# Covering a helix and a strand on a Micrococcales hydrolase

The surface in question belongs to a metal-dependent hydrolase from Micrococcales, and the sequence used may be only one domain of it. The binder, a 66-residue miniprotein, covers two neighboring features: a strand with exposed backbone, and a helix whose face mixes greasy, polar and positively charged side chains. Every structure and every verdict below was computed, not measured, so each effect on binding should be read as a model's prediction.

Target sequence: MTSFSDAPPTEPAPAPPVEIRRSARRRRTVSAVWQDGRIVVSVPASGTPAQERAWVATMVARLTAQRDRQAAQDGPDGLAARAEAVSRLHLGGRARPASVRWVDNQTTRWGSATPGRGTIRLSTQLQGMPDWVIDYVLLHELAHLLEPGHGPRFQALLAGYPRLAEAKAFLAGASFAARRRLTGDHTED

Starting binder sequence: SEERRRRIERLLEALRRRPPREGEPPRIPLLTEDGIYILYLPRERGENRREMTEITEEELERLIRQ

Co-folded model of the target and the binder:
């Protein structure tokens, strides 16, 4: 059986360094965080070595997968793929932008579309917001490739989006906080 | 026992289908060789911390009944 590959084998990326911290105060909770290029896993001091290995393996896998998804979403290919998925799910795949990019210098708008060129721009200020908020902004701009303005045909394209009212409220709150230097959510834990 | 494992798996599936309640972070129930865990997902994009907590079968049943 012939292998068709001219490239040398790709060496797998090394596993991130892991630091284990054991705490007597912890009874049943394990936590993990990225810190300075390593994963710090905090575990109950009472765990057996087998339990520790399982806890660490679970958390390393989860944090690594999370970082990889976030990096993919922040790259240019990731944003284009995300826009395609939103168009397919909510617009029947009818909106097909020529480009979708993050921009740093957008003034007061979370996103914009130029239908004649098929371009979509999203403010980098959206990065860090919930995915369902970002997906709403994408859907809004994708819909402008199909329907200019905000009339009934445009609104119909958005109507099936889950959490539509919540996403609008979130963005209104974010705009208000940015203008007033407000900090934090006033909701109690 | 196989009967107990199937019961736990049904409870985990029931919990997975529930949307998070208002104010609750999203979560994933896990069954491992070492126990039943609730893994909490980040509320905010960019959060670099994860937590999971072991729960008992009785606690799982209570969560389903809420």
């Amino acid at each position: 059986m012939t292998s068709f590959s001219d490239a040398p084998p790709t060496e797998p990326a090394p596993a991130p360094p892991v630091e284990i911290r054991r705490s007597a105060r912890r009874r049943r909770t394990v936590s993990a965080v990225w810190q300075d290029g390593r994963i710090v896993v905090s575990v109950p001091a009472s765990g057996t070595p087998a339990q520790e290995r399982a806890w660490v393996a679970t958390m390393v896998a989860r944090l690594t997968a999370q970082r990889d998804r976030q990096a993919a979403q922040d790259g240019p290919d990731g944003l284009a793929a995300r826009a395609e998925a939103v168009s397919r799910l909510h617009l029947g795949g009818r909106a097909r932008p020529a480009s979708v990019r993050w921009v740093d210098n957008q003034t007061t708008r979370w996103g914009s579309a130029t239908p004649g060129r098929g371009t979509i721009r999203l403010s980098t200020q959206l990065q860090g917001m919930p995915d369902w908020v970002i997906d709403y902004v994408l859907l809004h701009e994708l819909a402008h490739l199909l329907e200019p303005g905000h009339g009934p045909r445009f609104q119909a394209l958005l109507a099936g989006y889950p959490r539509l009212a919540e996403a609008k409220a979130f963005l209104a709150g974010a705009s208000f906080a940015a203008r007033r230097r407000l900090t934090g959510d006033h909701t109690e834990d | 026992s196989e009967e107990r494992r199937r019961r736990i798996e049904r409870l985990l599936e029931a919990l997975r289908r529930r949307p998070p309640r208002e104010g609750e972070p999203p979560r994933i129930p896990l069954l491992t060789e070492d126990g039943i865990y609730i893994l909490y997902l980040p509320r905010e994009r960019g959060e670099n911390r994860r937590e999971m907590t072991e729960i008992t079968e009785e606690e799982l049943e209570r969560l389903i009944r809420q």

On the target, the strand runs from about R28 to W34. The helix contributes Q51, W55, T58, M59, R62, L63 and Q66, and acidic D74 lies beyond it. In the starting design, the binder's third strand (positions 49 to 54) paired with the target strand backbone to backbone, with R50 opposite A32, M52 opposite V30 and E54 opposite R28. The neighboring loop residue N48 paired with W34 in the same way. Y37 and L39, on the binder's second strand, faced the helix at W55 and R62. R45 formed a salt bridge with D74, and E59 formed one with R28. Below, "the template" is the best design so far, and each design is compared with it.

## T to L at position 32

Position 32 sits on the binder's first strand, near the target helix. T32 made no steady contact with the target. On the matter of T to L here, predicted binding improved, and the change was carried into the template. L32 only grazed W55 and T58 of the target, while D34 gained a hydrogen bond to Q51 and L39 now also packed against M59. A nonpolar side chain probably suits the greasy side of this helix better than a small polar one.

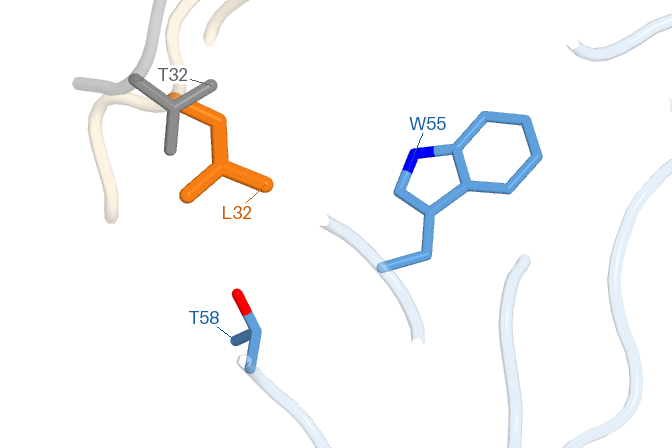
Close-up of T32L, with the old side chain gray, the new one orange and target residues W55 and T58 blue. Only one of the repeated predictions is pictured each time, with dashes for its possible hydrogen bonds; the text counts only contacts that most of the models share.

## M to F at position 52

M52 lies in the middle of the third strand. Its backbone paired with target V30, and its side chain packed on V30, W55, T58 and M59. M to F against the template: far weaker, by prediction, so the template stood. The model could no longer place the binder with confidence, which leaves no new contacts to read. The likely trouble is that a rigid ring cannot adapt to this crowded spot as a flexible methionine can.

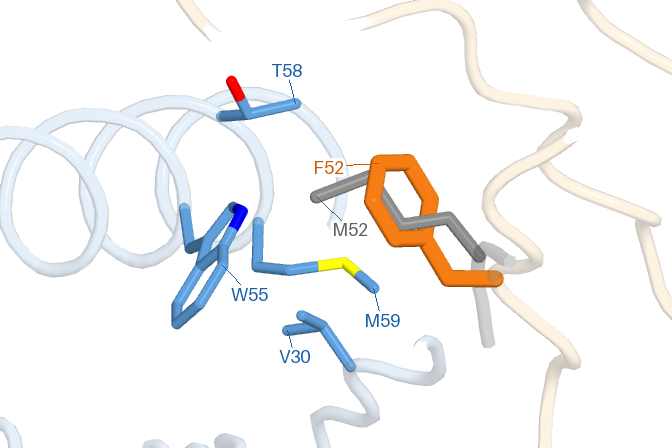
Close-up of M52F laid onto the earlier pose, with target residues V30, W55, T58 and M59.

## D to M at position 34

D34 sits in a loop facing the target helix, where it packed on Q51 and hydrogen-bonded to it. D to M is worth a look, because it was predicted to impair binding badly; the template was kept. No trustworthy placement came back. Methionine cannot hydrogen-bond to Q51 as aspartate did, which may be part of the cause.

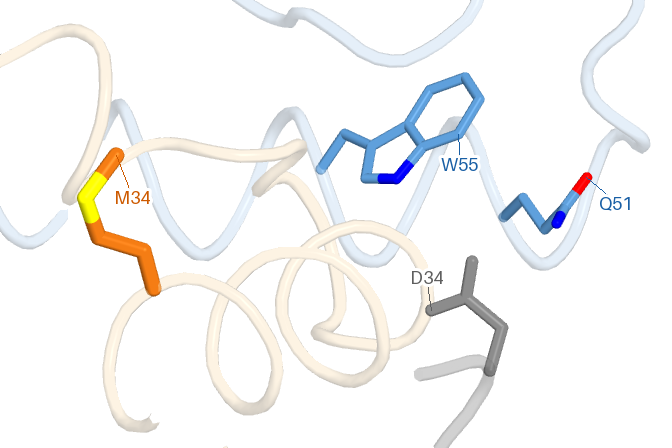
Close-up of D34M laid onto the earlier pose, with target residues Q51 and W55.

## E to D at position 54

E54 closes the third strand, where its backbone hydrogen-bonded with target R28. Modeling suggested that, upon E to D, the binder retained its affinity for the target, and the template did not change. D54 kept the backbone bonds and added packing and a salt bridge to R28. Elsewhere, R45 picked up a salt bridge with D131 but also sat near the like charge of R82. Since the backbone contacts survived and the acid was only shortened, a small effect is unsurprising, though the added salt bridges brought no predicted gain.

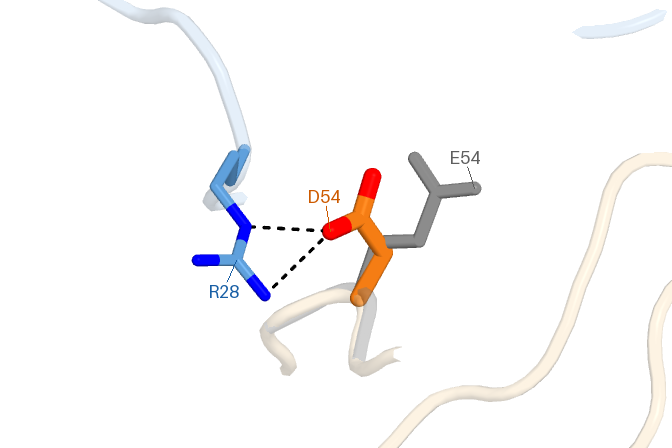
Close-up of E54D with the old binder laid onto the new pose, showing target residue R28.

## D to S at 34, L to I at 39, R to L at 49 and E to H at 51

These four changes were made together. D34 held Q51, and L39 packed on M59 and R62. R49 packed on V33 and hydrogen-bonded to S31, with the like charge of R26 nearby. E51 packed on T29 and S31. When all four went into the binder, predicted affinity for the target fell sharply, and the template stayed in place. The model lost its confident placement, so the damage cannot be assigned to any one position. Together, the changes removed two charged side chains and altered a third position that touched the helix.

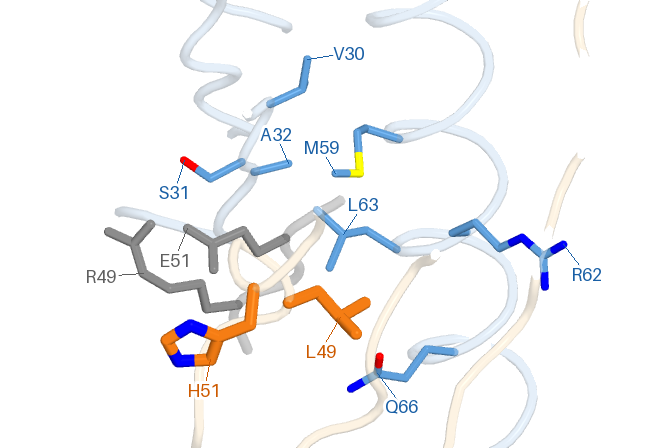
Close-up of R49L and E51H laid onto the earlier pose, with target residues V30, S31, A32, M59, R62, L63 and Q66.

## E to Q at position 59

E59 lies on the binder's second helix, where it formed a salt bridge with target R28. Computed E to Q against the template; the predicted outcome was negative for binding, and the change was dropped. Q59 made no steady contact with the target, and the binder settled into a different pose. Glutamine is close to glutamate in size but carries no charge, so the lost attraction to R28 is the likely reason.

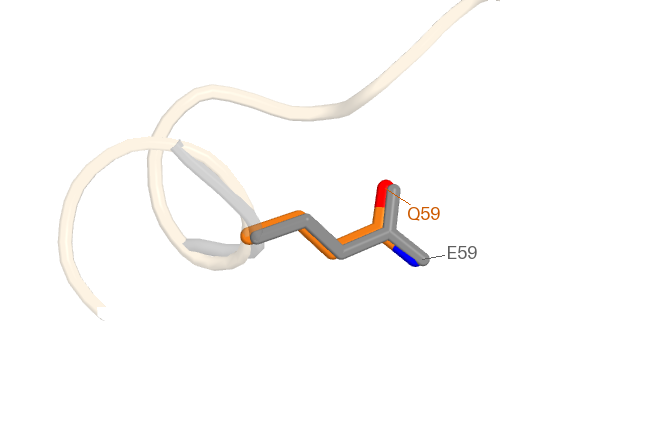
Close-up of E59Q with the old binder laid onto the new pose; no target residue is close enough to be drawn.

## L to K at 30, D to T at 34, R to S at 49 and T to I at 53

This design changed four positions at once. L30, on the first strand, lightly touched T58 and R62. D34 held Q51, R49 reached S31 and V33, and T53 packed on R28 and hydrogen-bonded to T29. On the matter of this set, predicted binding suffered heavily, and the template remained. Again no dependable pose emerged, and the four effects cannot be separated. One plausible contributor is the lysine at 30, which would bring a positive charge toward the target's own R62.

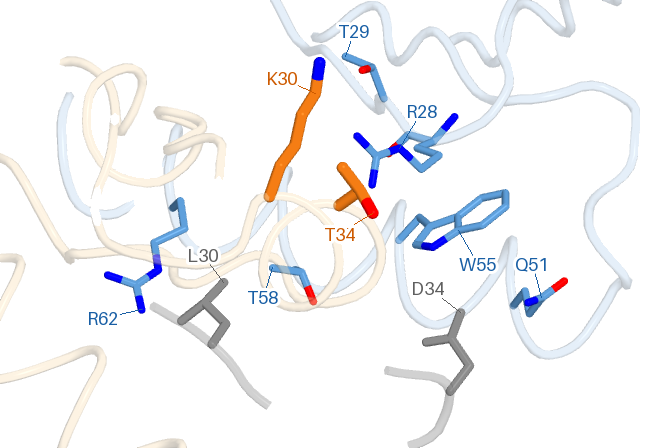
Close-up of D34T and L30K laid onto the earlier pose, with target residues R28, T29, Q51, W55, T58 and R62.

## Y to W at 37, R to L at 45, R to N at 50 and M to Y at 52

Here, too, four changes came together. Y37 packed on W55 and hydrogen-bonded to it. R45 formed a salt bridge with D74 and packed on Q127 and G128. R50 paired with A32 through its backbone, packed on M59 and L63, and hydrogen-bonded to Q66, with R69's like charge close by. M52 filled its place among V30, W55, T58 and M59. The set against the template: far weaker, by prediction, with the template unchanged. The binder could not be placed reliably. Leucine at 45 cannot pair with D74, but nothing here isolates that loss from the other three.

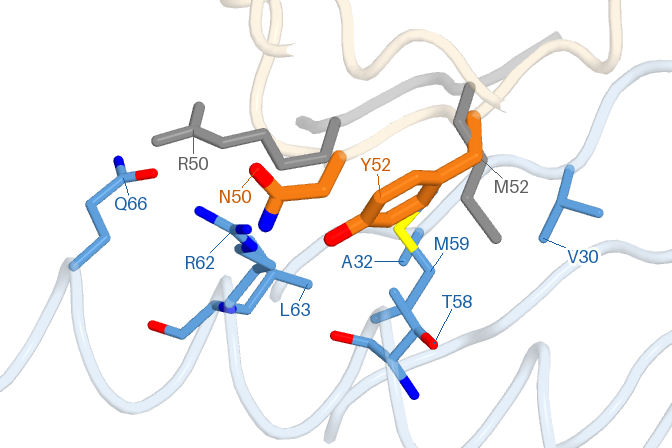
Close-up of R50N and M52Y laid onto the earlier pose, with target residues V30, A32, T58, M59, R62, L63 and Q66.

## T to R at position 53

T53, near the end of the third strand, packed on target R28 and hydrogen-bonded to T29. T to R is worth a look, because it was predicted to impair binding, and the template was retained. R53 had no steady contact with the target, and the pose changed. Two positive charges, R53 and the target's R28, would probably repel each other.

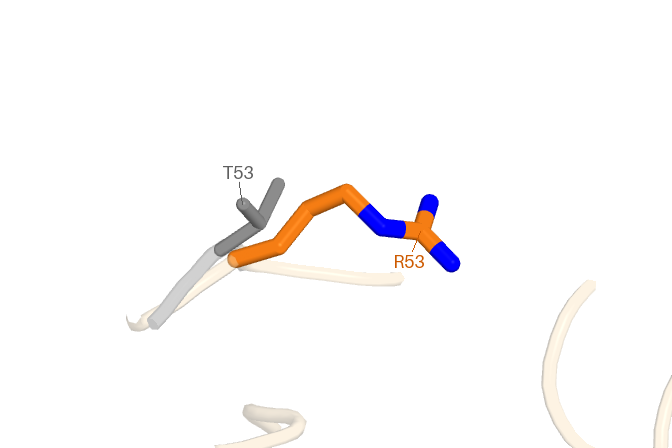
Close-up of T53R with the old binder laid onto the new pose; no target residue is close enough to be drawn.

## L to K at position 39

L39, on the second strand, packed on target M59 and R62. Modeling suggested that, upon L to K, the binder lost much of its affinity for the target, and the template held its place. The model gave no placement it could stand behind. A charged lysine is a poor partner for M59 and likely repels R62.

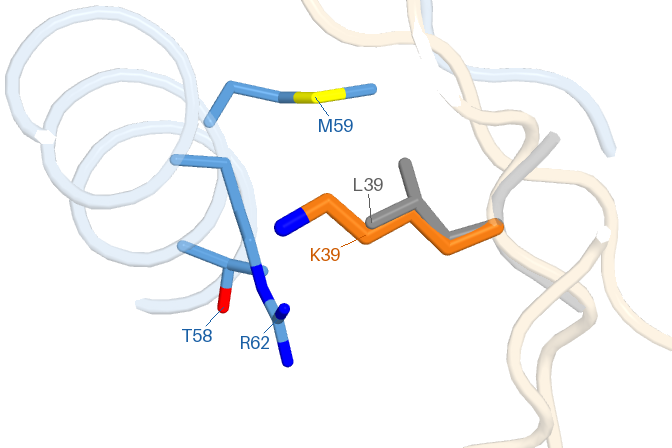
Close-up of L39K laid onto the earlier pose, with target residues T58, M59 and R62.

## E to W at position 51

E51 sits on the third strand, where it packed on target T29 and S31. When E to W went into the binder, predicted affinity for the target dropped steeply, and the change was set aside. The pose was no longer credible to the model. A large aromatic ring probably has little to gain beside two small polar residues.

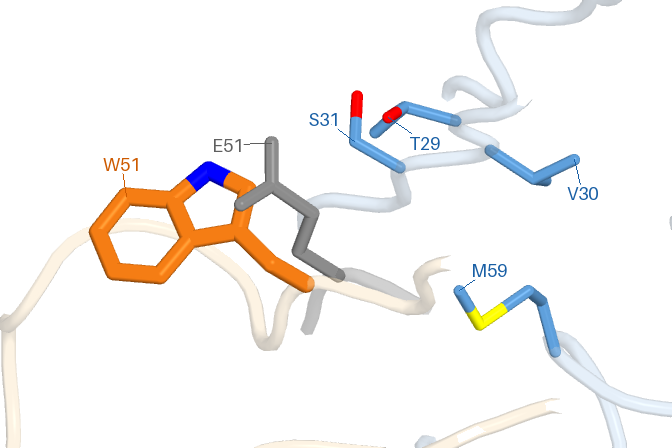
Close-up of E51W laid onto the earlier pose, with target residues T29, V30, S31 and M59.

## D to V at position 34

D34 still packed on and hydrogen-bonded to target Q51. Computed D to V against the template; the predicted outcome was strongly negative for binding, and the template went on as before. Confidence in the placement was lost. Like methionine, valine has no side-chain group to hydrogen-bond with Q51, a likely shared weakness.

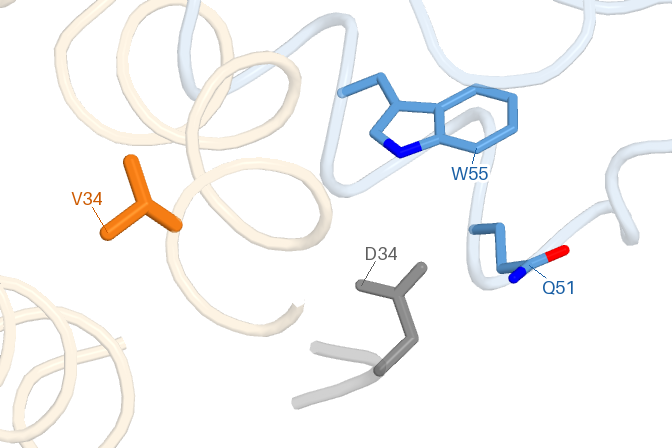
Close-up of D34V laid onto the earlier pose, with target residues Q51 and W55.

## Y to K at position 37

Y37 packed on target W55 and formed a hydrogen bond with it. On the matter of Y to K, predicted binding suffered greatly, and the tyrosine was kept. The design yielded no pose worth trusting. Lysine has no aromatic ring to set against the tryptophan, which probably costs much of that contact.

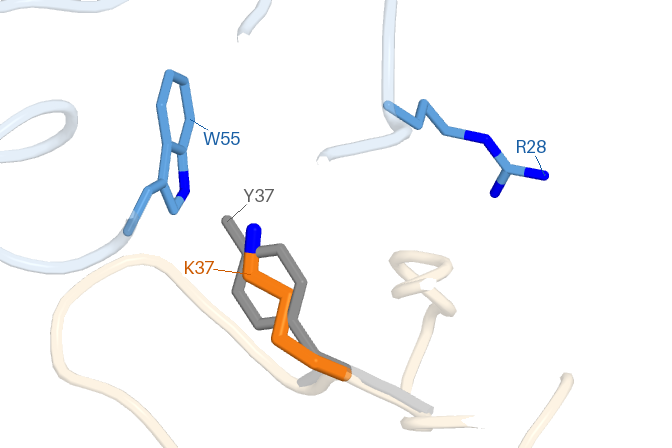
Close-up of Y37K laid onto the earlier pose, with target residues R28 and W55.

## L to F at position 32

The leucine now at position 32 lightly touched target W55 and T58. L to F against the template: far weaker, by prediction, and L32 remained. The binder's placement became uncertain. The ring's extra bulk may not fit, but so light a contact does not explain so large a drop.

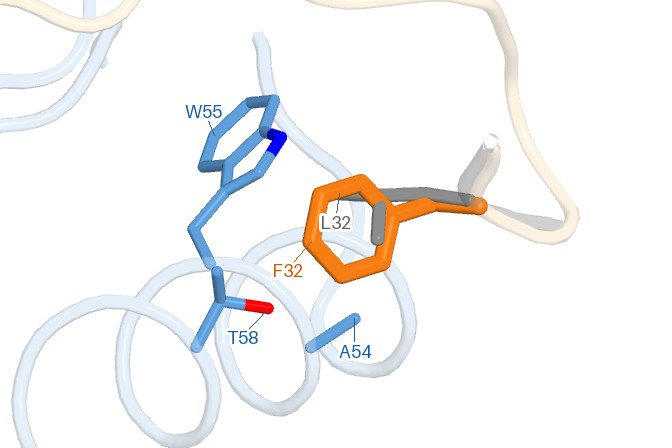
Close-up of L32F laid onto the earlier pose, with target residues A54, W55 and T58.

## M to R at position 52

M52 still paired with V30 and packed among V30, W55, T58 and M59. M to R is worth a look, because it was predicted to impair binding severely; the template kept its methionine. No firm pose was recovered. Arginine is long and flexible too, so the likely problem is its charge in largely nonpolar surroundings.

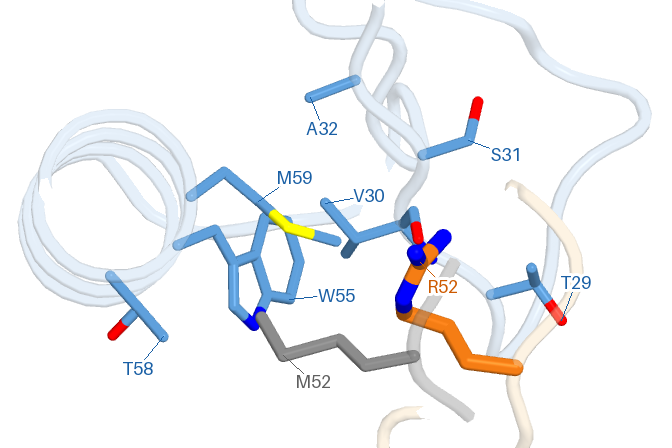
Close-up of M52R laid onto the earlier pose, with target residues T29, V30, S31, A32, W55, T58 and M59.

## L to E at position 41

L41 lies in the loop after the second strand and had no steady contact with the target. Modeling suggested that, upon L to E, the binder gained affinity for the target, and E41 joined the template. The glutamate formed a salt bridge with target R62. E33 now packed on A50 and Q51, while D34 lost both its packing and its hydrogen bond to Q51. The new pairing of opposite charges is the likeliest source of the gain.

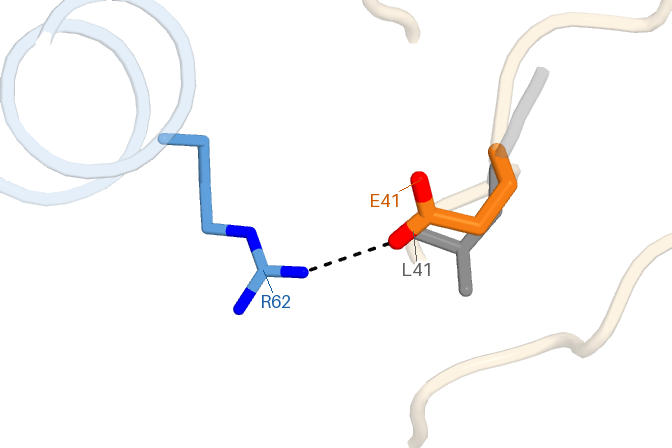
Close-up of L41E with the old binder laid onto the new pose, showing target residue R62.

## L to M at 12, G to R at 35, E to R at 47 and R to L at 50

Four changes were combined on the new template. L12, on the first helix, and G35, on the second strand, had no steady target contact. E47 hydrogen-bonded to Q66 through its backbone. R50 paired with A32 through its backbone, packed on M59 and L63, and hydrogen-bonded to Q66, with the like charges of R62 and R69 nearby. When the set went into the binder, predicted affinity for the target rose, and all four were carried forward.

M12 still touched nothing on the target, R35 brushed Q51, and R47 lost the bond to Q66. L50 kept its backbone pairing and packed on M59, R62 and L63. Removing a positive charge from beside R62 and R69 may have helped, but no design isolated that change from its companions.

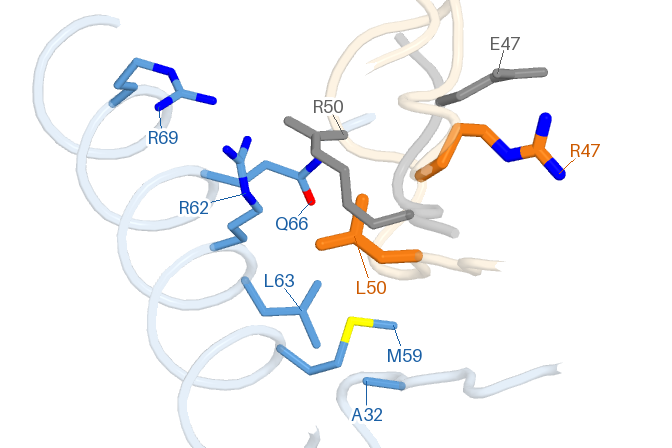
Close-up of R50L and E47R, with target residues A32, M59, R62, L63, Q66 and R69.

## E to S at position 54

In this template, E54 bonded to R28 through its backbone and also packed on it. Computed E to S against the template; the predicted outcome was flat for binding, and the glutamate stayed. S54 kept the backbone bonds but lost the packing, while L32 gained packing on T58. As with aspartate, the backbone contacts persisted, which probably explains the tolerance.

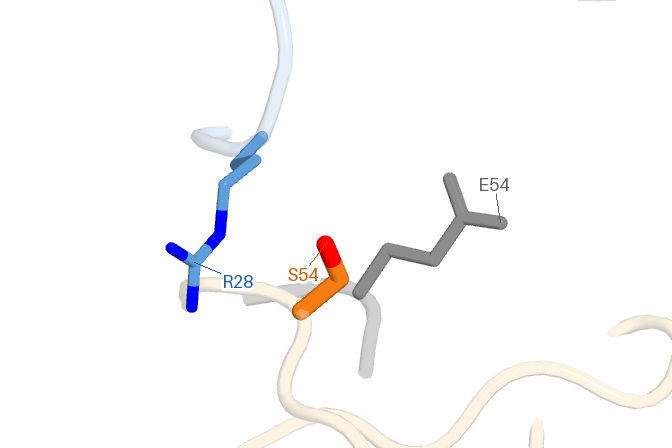
Close-up of E54S, with target residue R28.

## The design that came out ahead

The best design overall was the template carrying T32L, L41E, L12M, G35R, E47R and R50L. It was predicted to bind far more strongly than the starting design, with a confidently modeled interface.

Final binder sequence: SEERRRRIERLMEALRRRPPREGEPPRIPLLLEDRIYILYEPRERGRNRLEMTEITEEELERLIRQ

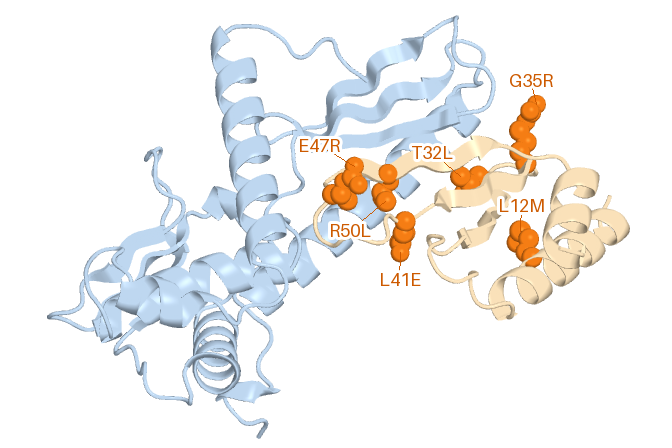
The whole final complex, with the target pale blue, the binder pale orange and the side chains that differ from the start shown as orange spheres.

## What this target wants from a binder

The predictions favor a binder strand that pairs with the target's R28 to W34 stretch, backbone to backbone, from positions 48 to 54. Within it, position 52 wants methionine: phenylalanine and arginine each failed alone, and tyrosine failed in a group. Position 51 did poorly with tryptophan, and with histidine in a group, so its glutamate is the safer choice. Position 54 is forgiving, since aspartate and serine both held level.

Against the helix, the predictions favor tyrosine at 37 to meet W55 and leucine at 39 to cover M59 and R62. Leucine also suits position 32, where phenylalanine was too much. Leucine at 50 looks promising, but it was only tested alongside three other changes.

Charge needs to be matched to place. Acids are favored at 41, facing R62, and at 59, facing R28. Arginine at 45 sits well near D74 and D131, though its replacement was tried only in a group. Added positive charge is best kept away from R28 and R62, as the arginine at 53 and the lysine at 39 suggest.

Position 34 calls for more caution. Methionine and valine both failed there, yet D34's contact with Q51 later vanished in a design predicted to be better. Keeping the aspartate is the favored course, but that contact alone does not explain why.